# A helical minibinder for a Streptomyces ATP-binding protein

The surface covered by this binder was mostly helical, with an arginine-rich edge, a polar middle, and a nonpolar patch of phenylalanine, leucine and methionine. It belonged to an ATP-binding protein from Streptomyces, possibly a single domain of that protein. The 72-residue binder lay across it with its first two helices.

Target sequence: MGKVRGVRGATMPETARHTAGIRGADARRLAREVLAPHRVSERLLGDVLTVVGELVSNAIRHAGGVTAFDVRHMHGEVAVAVSDASPLLPHSAGTPVTVPGGFGWLLVNTMAARTEISVGPEGKTITAYLSVTATMA

Starting binder: SPVERFGAELEGSVDFYMRQGDLEEDIENYLPNVLRFLEKMAKISENIRQHYDRYVRVVKDAYADFKRRVAA

Predicted complex (target, then binder):
Amino acid sequence: MGKVRGVRGATMPETARHTAGIRGADARRLAREVLAPHRVSERLLGDVLTVVGELVSNAIRHAGGVTAFDVRHMHGEVAVAVSDASPLLPHSAGTPVTVPGGFGWLLVNTMAARTEISVGPEGKTITAYLSVTATMA
Amino acid sequence: SPVERFGAELEGSVDFYMRQGDLEEDIENYLPNVLRFLEKMAKISENIRQHYDRYVRVVKDAYADFKRRVAA
């Protein structure tokens, strides 16, 4: 593991940033950095930060931590993606509040316009998409 | 009971979230989102509707405890 996190996005692409093992505070700081040039509303920023925190918490509690974390702003949406090494899907379908860890997943699904889960041999990635503007993108 | 289980899950999740962030402003953003979630869930869940004030109090008490800890 030899990647170096750049303080500014000067010489390294965002995909080259070290995000394995990222914790909630650092993940939220990174999300703020990514979104700052796009001048998103305070409401949207708060929503993104909540989603980031819940998805990172899910990875820590269920799969031993985050293996990759990414936040992007494009096409009128913010995408928050959190990867972990567990191929197990989160428990959320129709069971609002009785599954440990289910509250956070339900909260995310309430806030996001949509969510996606991609599962592979190395684990899974959960992506939540939040709408950038009330007037549409 | 489902009421007590939901209350415990809510309190545990809120407390865990507050422990993973050091910035008070991150918690300030989180609180309104949890409260809006409870409001939405009260529209589709009789259990949450009946105990809405209790759940809101759980969230606000956890936040007040957080505030006292960081102010100390």

All structures and binding outcomes here came from prediction, and none was measured. A script chose each replacement and made it on the running best, against which the mutant was then compared.

## The two contact helices

The first mutant was Y17→M, in binder helix 1. The tyrosine had hydrogen-bonded to the backbone of target L49 and rested against T50, G53 and E54. Predicted affinity increased, and the mutant became the running best. Methionine touched only G53, but binder F6 gained target F103, and binder E9 formed a salt bridge with target R61 and a hydrogen bond to H62. The slimmer side chain may have let the helix settle more favorably, outweighing the lost contacts.

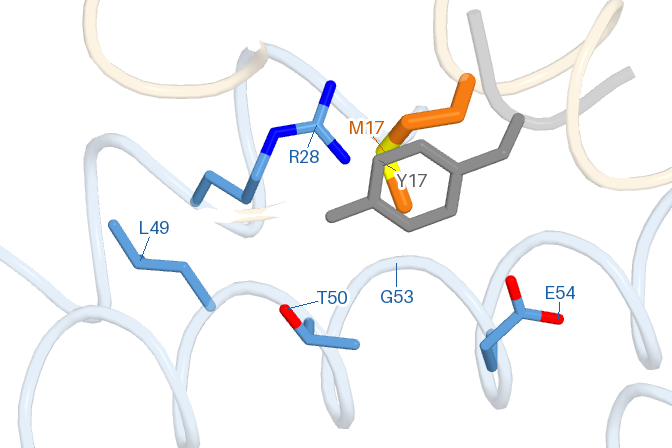
Y17→M, with the old side chain gray, the new one orange, and target R28, L49, T50, G53 and E54 blue. Throughout, dashed lines are the polar contacts of just the one model drawn; some don't hold up in repeat predictions, and the text doesn't count them.

In helix 2, E25→A replaced a glutamate that formed a salt bridge with target R32. The change was predicted to be tolerated, with no clear gain, and was not kept. Alanine made no lasting target contact. The bridge was probably dispensable because binder D26 also paired with R32.

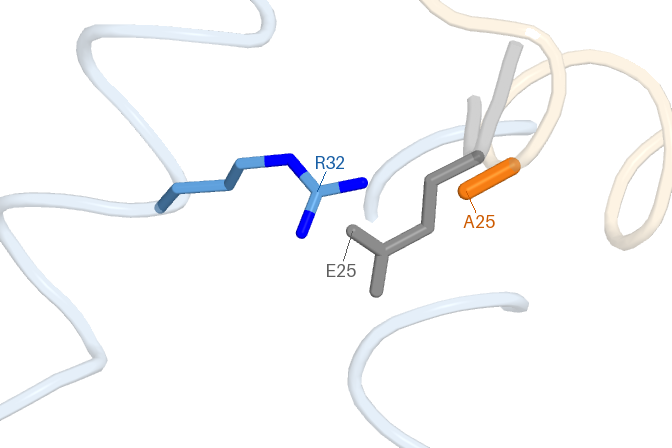
E25→A beside target R32.

Y30→R, also in helix 2, exchanged a ring that lay against target T50 and hydrogen-bonded to E54. It was predicted to be very damaging. The mutant could not be placed reliably on the target. Arginine might in principle pair with E54, but a flexible, charged chain was probably a poor substitute for a flat ring so close to target F103.

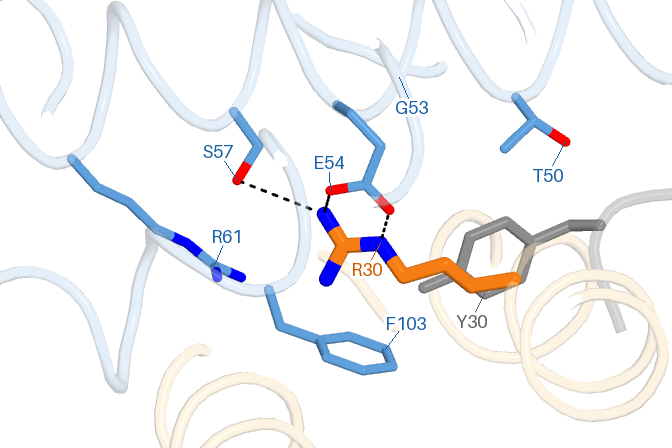
Y30→R with target T50, G53, E54, S57, R61 and F103.

Near the start of helix 1, F6→I altered a phenylalanine that leaned on target F103. Predicted affinity decreased sharply, and no dependable binding mode emerged. Isoleucine is also nonpolar, so the site seemed to need the reach or flat face of the ring.

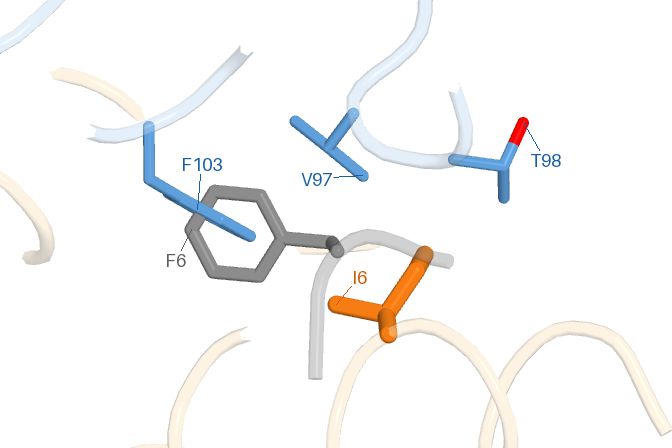
F6→I near target V97, T98 and F103.

## The arginine edge and the binder's N-terminus

D22→Y fell in the loop between the two helices, where the aspartate touched target R28 and formed a salt bridge with it. The replacement was predicted to impair binding severely, and the position of the binder became uncertain. Losing a negative charge beside R28 and fitting a bulky ring into a short turn could both have contributed.

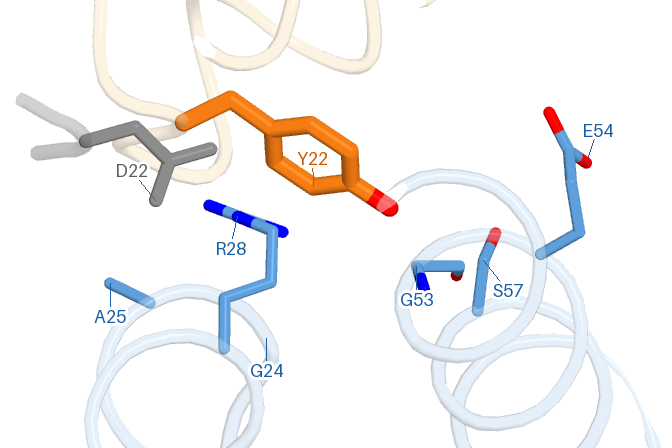
D22→Y with target G24, A25, R28, G53, E54 and S57.

E25→Y returned to the glutamate paired with target R32. This time predicted affinity fell steeply. Tyrosine only grazed R32, and although binder R36 gained a salt bridge with target D47, binder E9 lost its links to R61 and H62. Since alanine had been tolerated, the ring itself was a likelier cause than the missing charge.

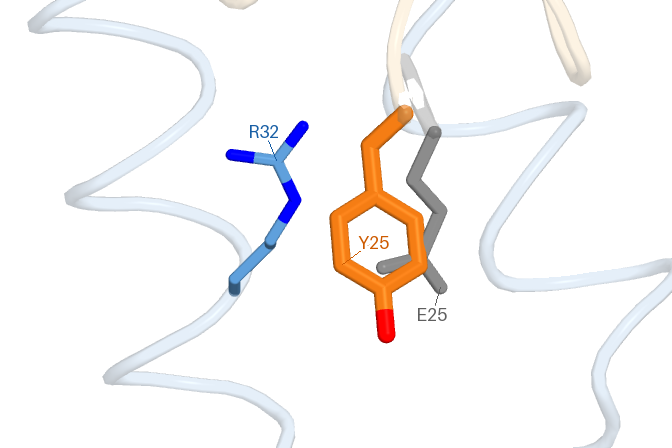
E25→Y beside target R32.

Next door, D26→E lengthened an acid that rested against target R28 and formed salt bridges with both R28 and R32. It was predicted to be damaging. Glutamate kept only the R28 bridge, and in helix 1, E9 and S13 lost their polar contacts with target R61. The shorter aspartate apparently held its charge where both arginines could share it.

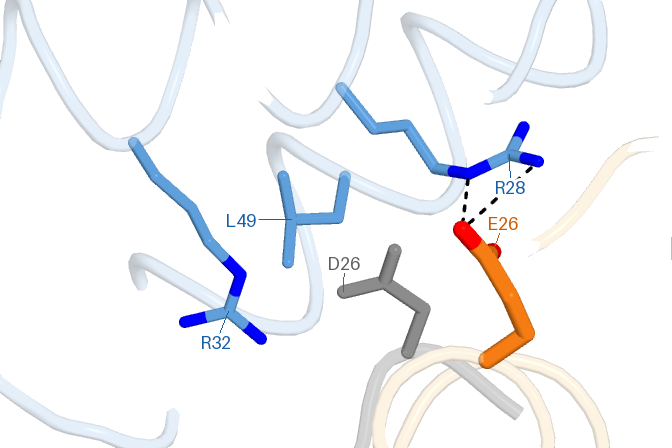
D26→E with target R28, R32 and L49.

At the binder's N-terminus, P2→H replaced a proline that sat against target T98. Binding was predicted to be greatly impaired. Histidine found no stable partner, and the bonds from binder E9 and S13 to the R61 region of the target disappeared. Proline may have helped start and position helix 1, though one small lost contact did not explain so large an effect.

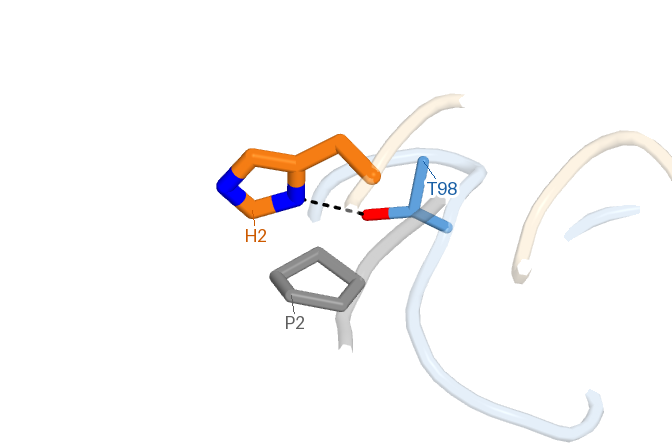
P2→H near target T98.

D22→R reversed the charge of the loop residue paired with target R28. Predicted affinity decreased, though less than with tyrosine. The arginine lay against target A25, while binder N33 gained a hydrogen bond to the backbone of target G46 and binder E9 lost its bond to H62. Both replacements at position 22 suggested that a small acid suited this positively charged neighborhood.

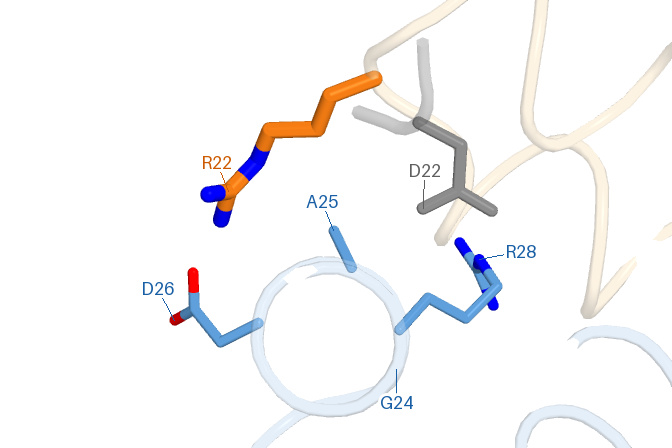
D22→R with target G24, A25, D26 and R28.

## Helix 1 beside target R61 and R23

F16→L shrank a side chain that rested on target S57, I60 and R61. The mutant was predicted to bind much more weakly. Leucine still reached all three residues, but binder S13 lost its hydrogen bond to R61 and binder M17 left target G53. The ring probably filled this site better and set the seating of the helix, so keeping the same neighbors was not enough.

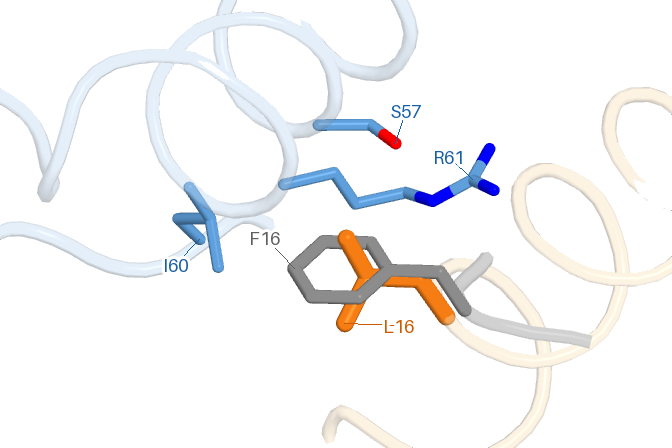
F16→L against target S57, I60 and R61.

One turn along, Q20→E added a negative charge where glutamine had only brushed target R23, G24, A25 and R28. This was predicted to be advantageous, and the running best became Y17→M/Q20→E. The glutamate lay against R23 in a salt bridge, and a backbone hydrogen bond linked it to R28. Binder D22 gave up its R28 bridge and touched target A25, and binder M17 lost G53. Adding charge without bulk probably made better use of the arginine-rich edge.

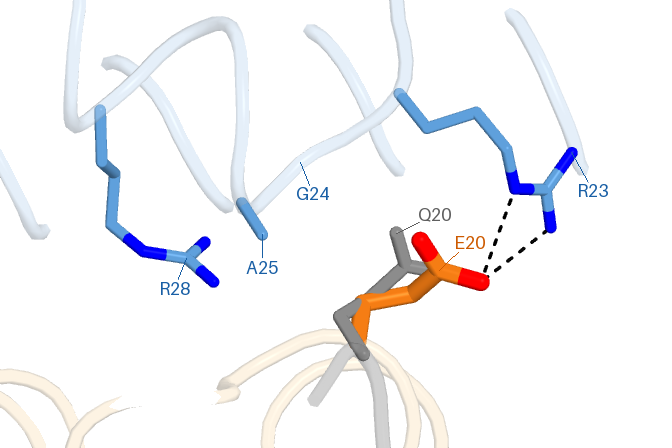
Q20→E with target R23, G24, A25 and R28.

## Helix 2 and the neighboring face of helix 1

P32→G replaced a proline within helix 2 that had no persistent target contact. It was predicted to improve binding and was carried forward, making Y17→M/Q20→E/P32→G the running best. Glycine made no contact either, but binder D22 regained its bridge to target R28, and binder N29 hydrogen-bonded to the backbone of G46. Binder E9 moved from target R61 and H62 to F103, which binder L10 no longer touched. Proline interrupts a helix's backbone hydrogen bonds, so its removal may have let helix 2 adjust to the surface.

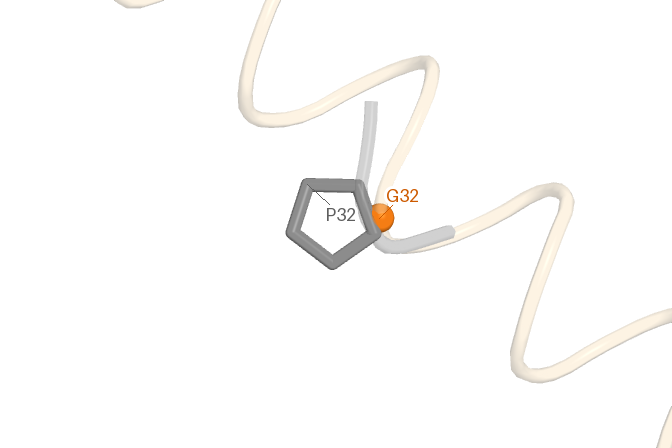
P32→G, with no target residue close enough to be drawn.

V34→E put an acid in place of a valine that contacted target F103. A large decrease in predicted affinity followed, and the modelling gave no trustworthy arrangement of the complex. A carboxylate would probably have been costly to bury beside F103 and L107, and target E54 may have repelled it.

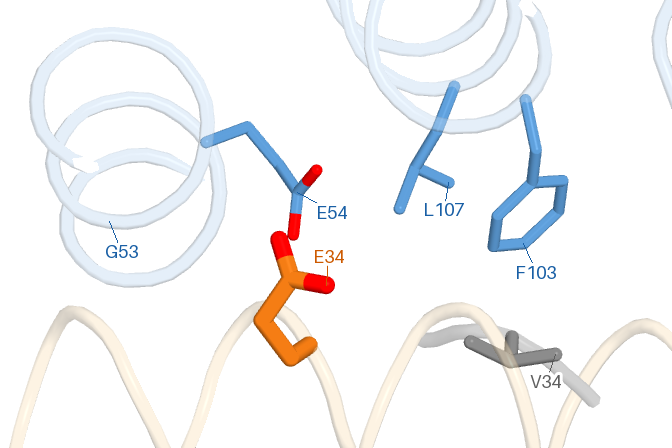
V34→E laid onto the earlier design's pose, with target G53, E54, F103 and L107.

Back in helix 1, F16→K replaced the ring lying on target S57, I60 and R61. It was predicted to be highly damaging. Lysine left that site and ended up near the like charge of target R23. Binder L10 and S13 picked up F103, but binder N29 lost its hydrogen bonds to target G46 and T50. As with leucine, losing the ring was the likely problem, here perhaps compounded by repulsion.

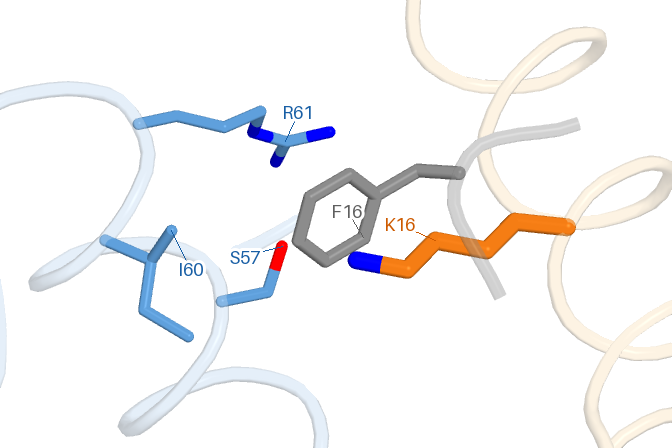
F16→K with target S57, I60 and R61.

D26→L swapped in a nonpolar side chain for the aspartate, which by now rested against target R28 and bridged to R32. Predicted affinity dropped heavily. Leucine touched target L49, and some contacts appeared elsewhere, but binder F16 lost S57 and I60. Like glutamate, leucine failed to keep the R32 bridge, suggesting that this pairing helped align the binder.

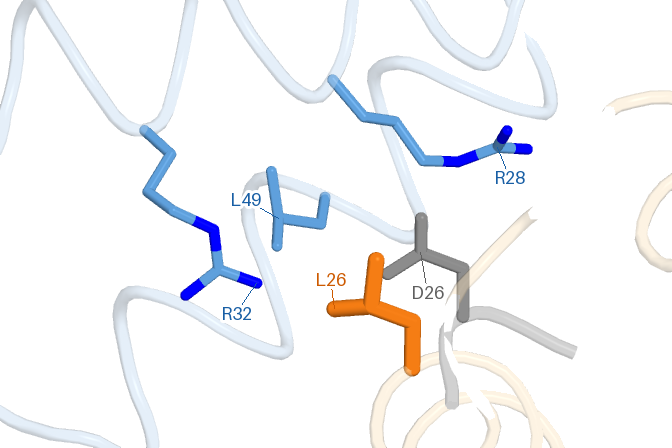
D26→L with target R28, R32 and L49.

## The rim of the interface

Farther along helix 2, K40→R exchanged a lysine lying against target T110 and M136. The predicted effect was neutral, and the lysine stayed. Arginine hydrogen-bonded to the backbone of T110 instead, apparently an even trade for the lost packing.

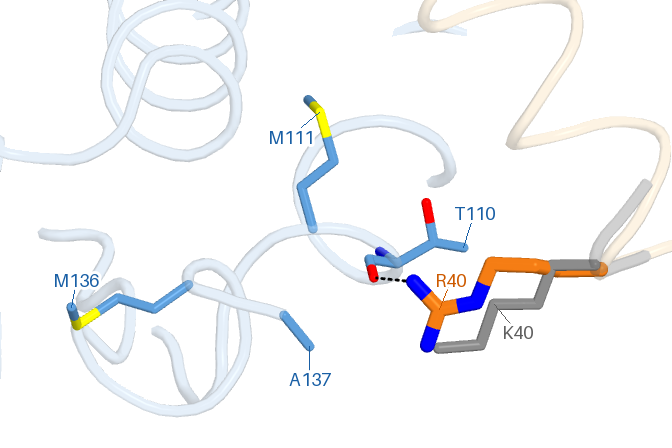
K40→R near target T110, M111, M136 and A137.

G12→A added a methyl group in helix 1, where glycine came just within reach of target R61. It was predicted to be tolerated without clear benefit and was not adopted. Alanine also only skimmed R61, while binder K40 gained a hydrogen bond to the backbone of target T110. The methyl probably buried too little surface to matter.

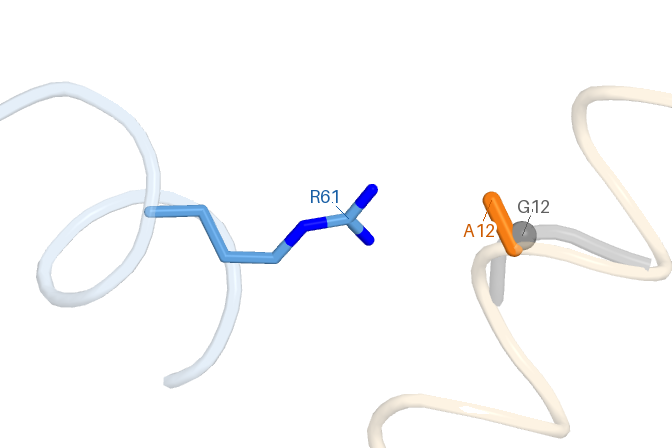
G12→A beside target R61.

## The interface as a whole

The best design overall was Y17→M/Q20→E/P32→G. It was predicted to bind far better than the starting binder, with a confidently modelled interface.

Final binder: SPVERFGAELEGSVDFMMREGDLEEDIENYLGNVLRFLEKMAKISENIRQHYDRYVRVVKDAYADFKRRVAA

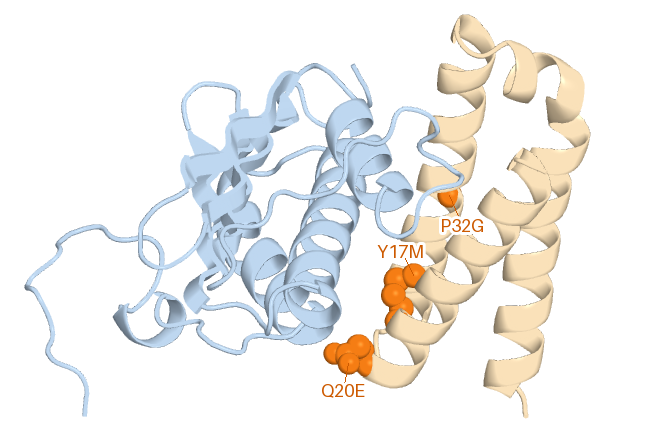
The whole final complex, with the target pale blue, the binder pale orange, and the side chains that differ from the start as orange spheres.

The predictions favored aromatic rings at binder positions 6, 16 and 30, which in the final model met target F103, the S57/I60/R61 site and L107, respectively. They also favored nonpolar V34 beside target F103. Binder F37 covered the rest of that patch, N29 and N33 hydrogen-bonded to target G46 and T50, and R36 paired with D47, though these four were never varied.

Along the arginine edge, the predictions favored acids: glutamate at binder position 20 for target R23, and aspartate at 22 and 26 for R28 and R32. Away from the charged contacts, they preferred methionine to tyrosine at 17, glycine to proline at 32, and proline to histidine at 2. They allowed alanine at 12 or 25 and arginine at 40. They disfavored aliphatic substitutes for the phenylalanines at 6 and 16, charge at 16, 30 or 34, bulky rings at 22 or 25, and any tested departure from aspartate at 22 or 26.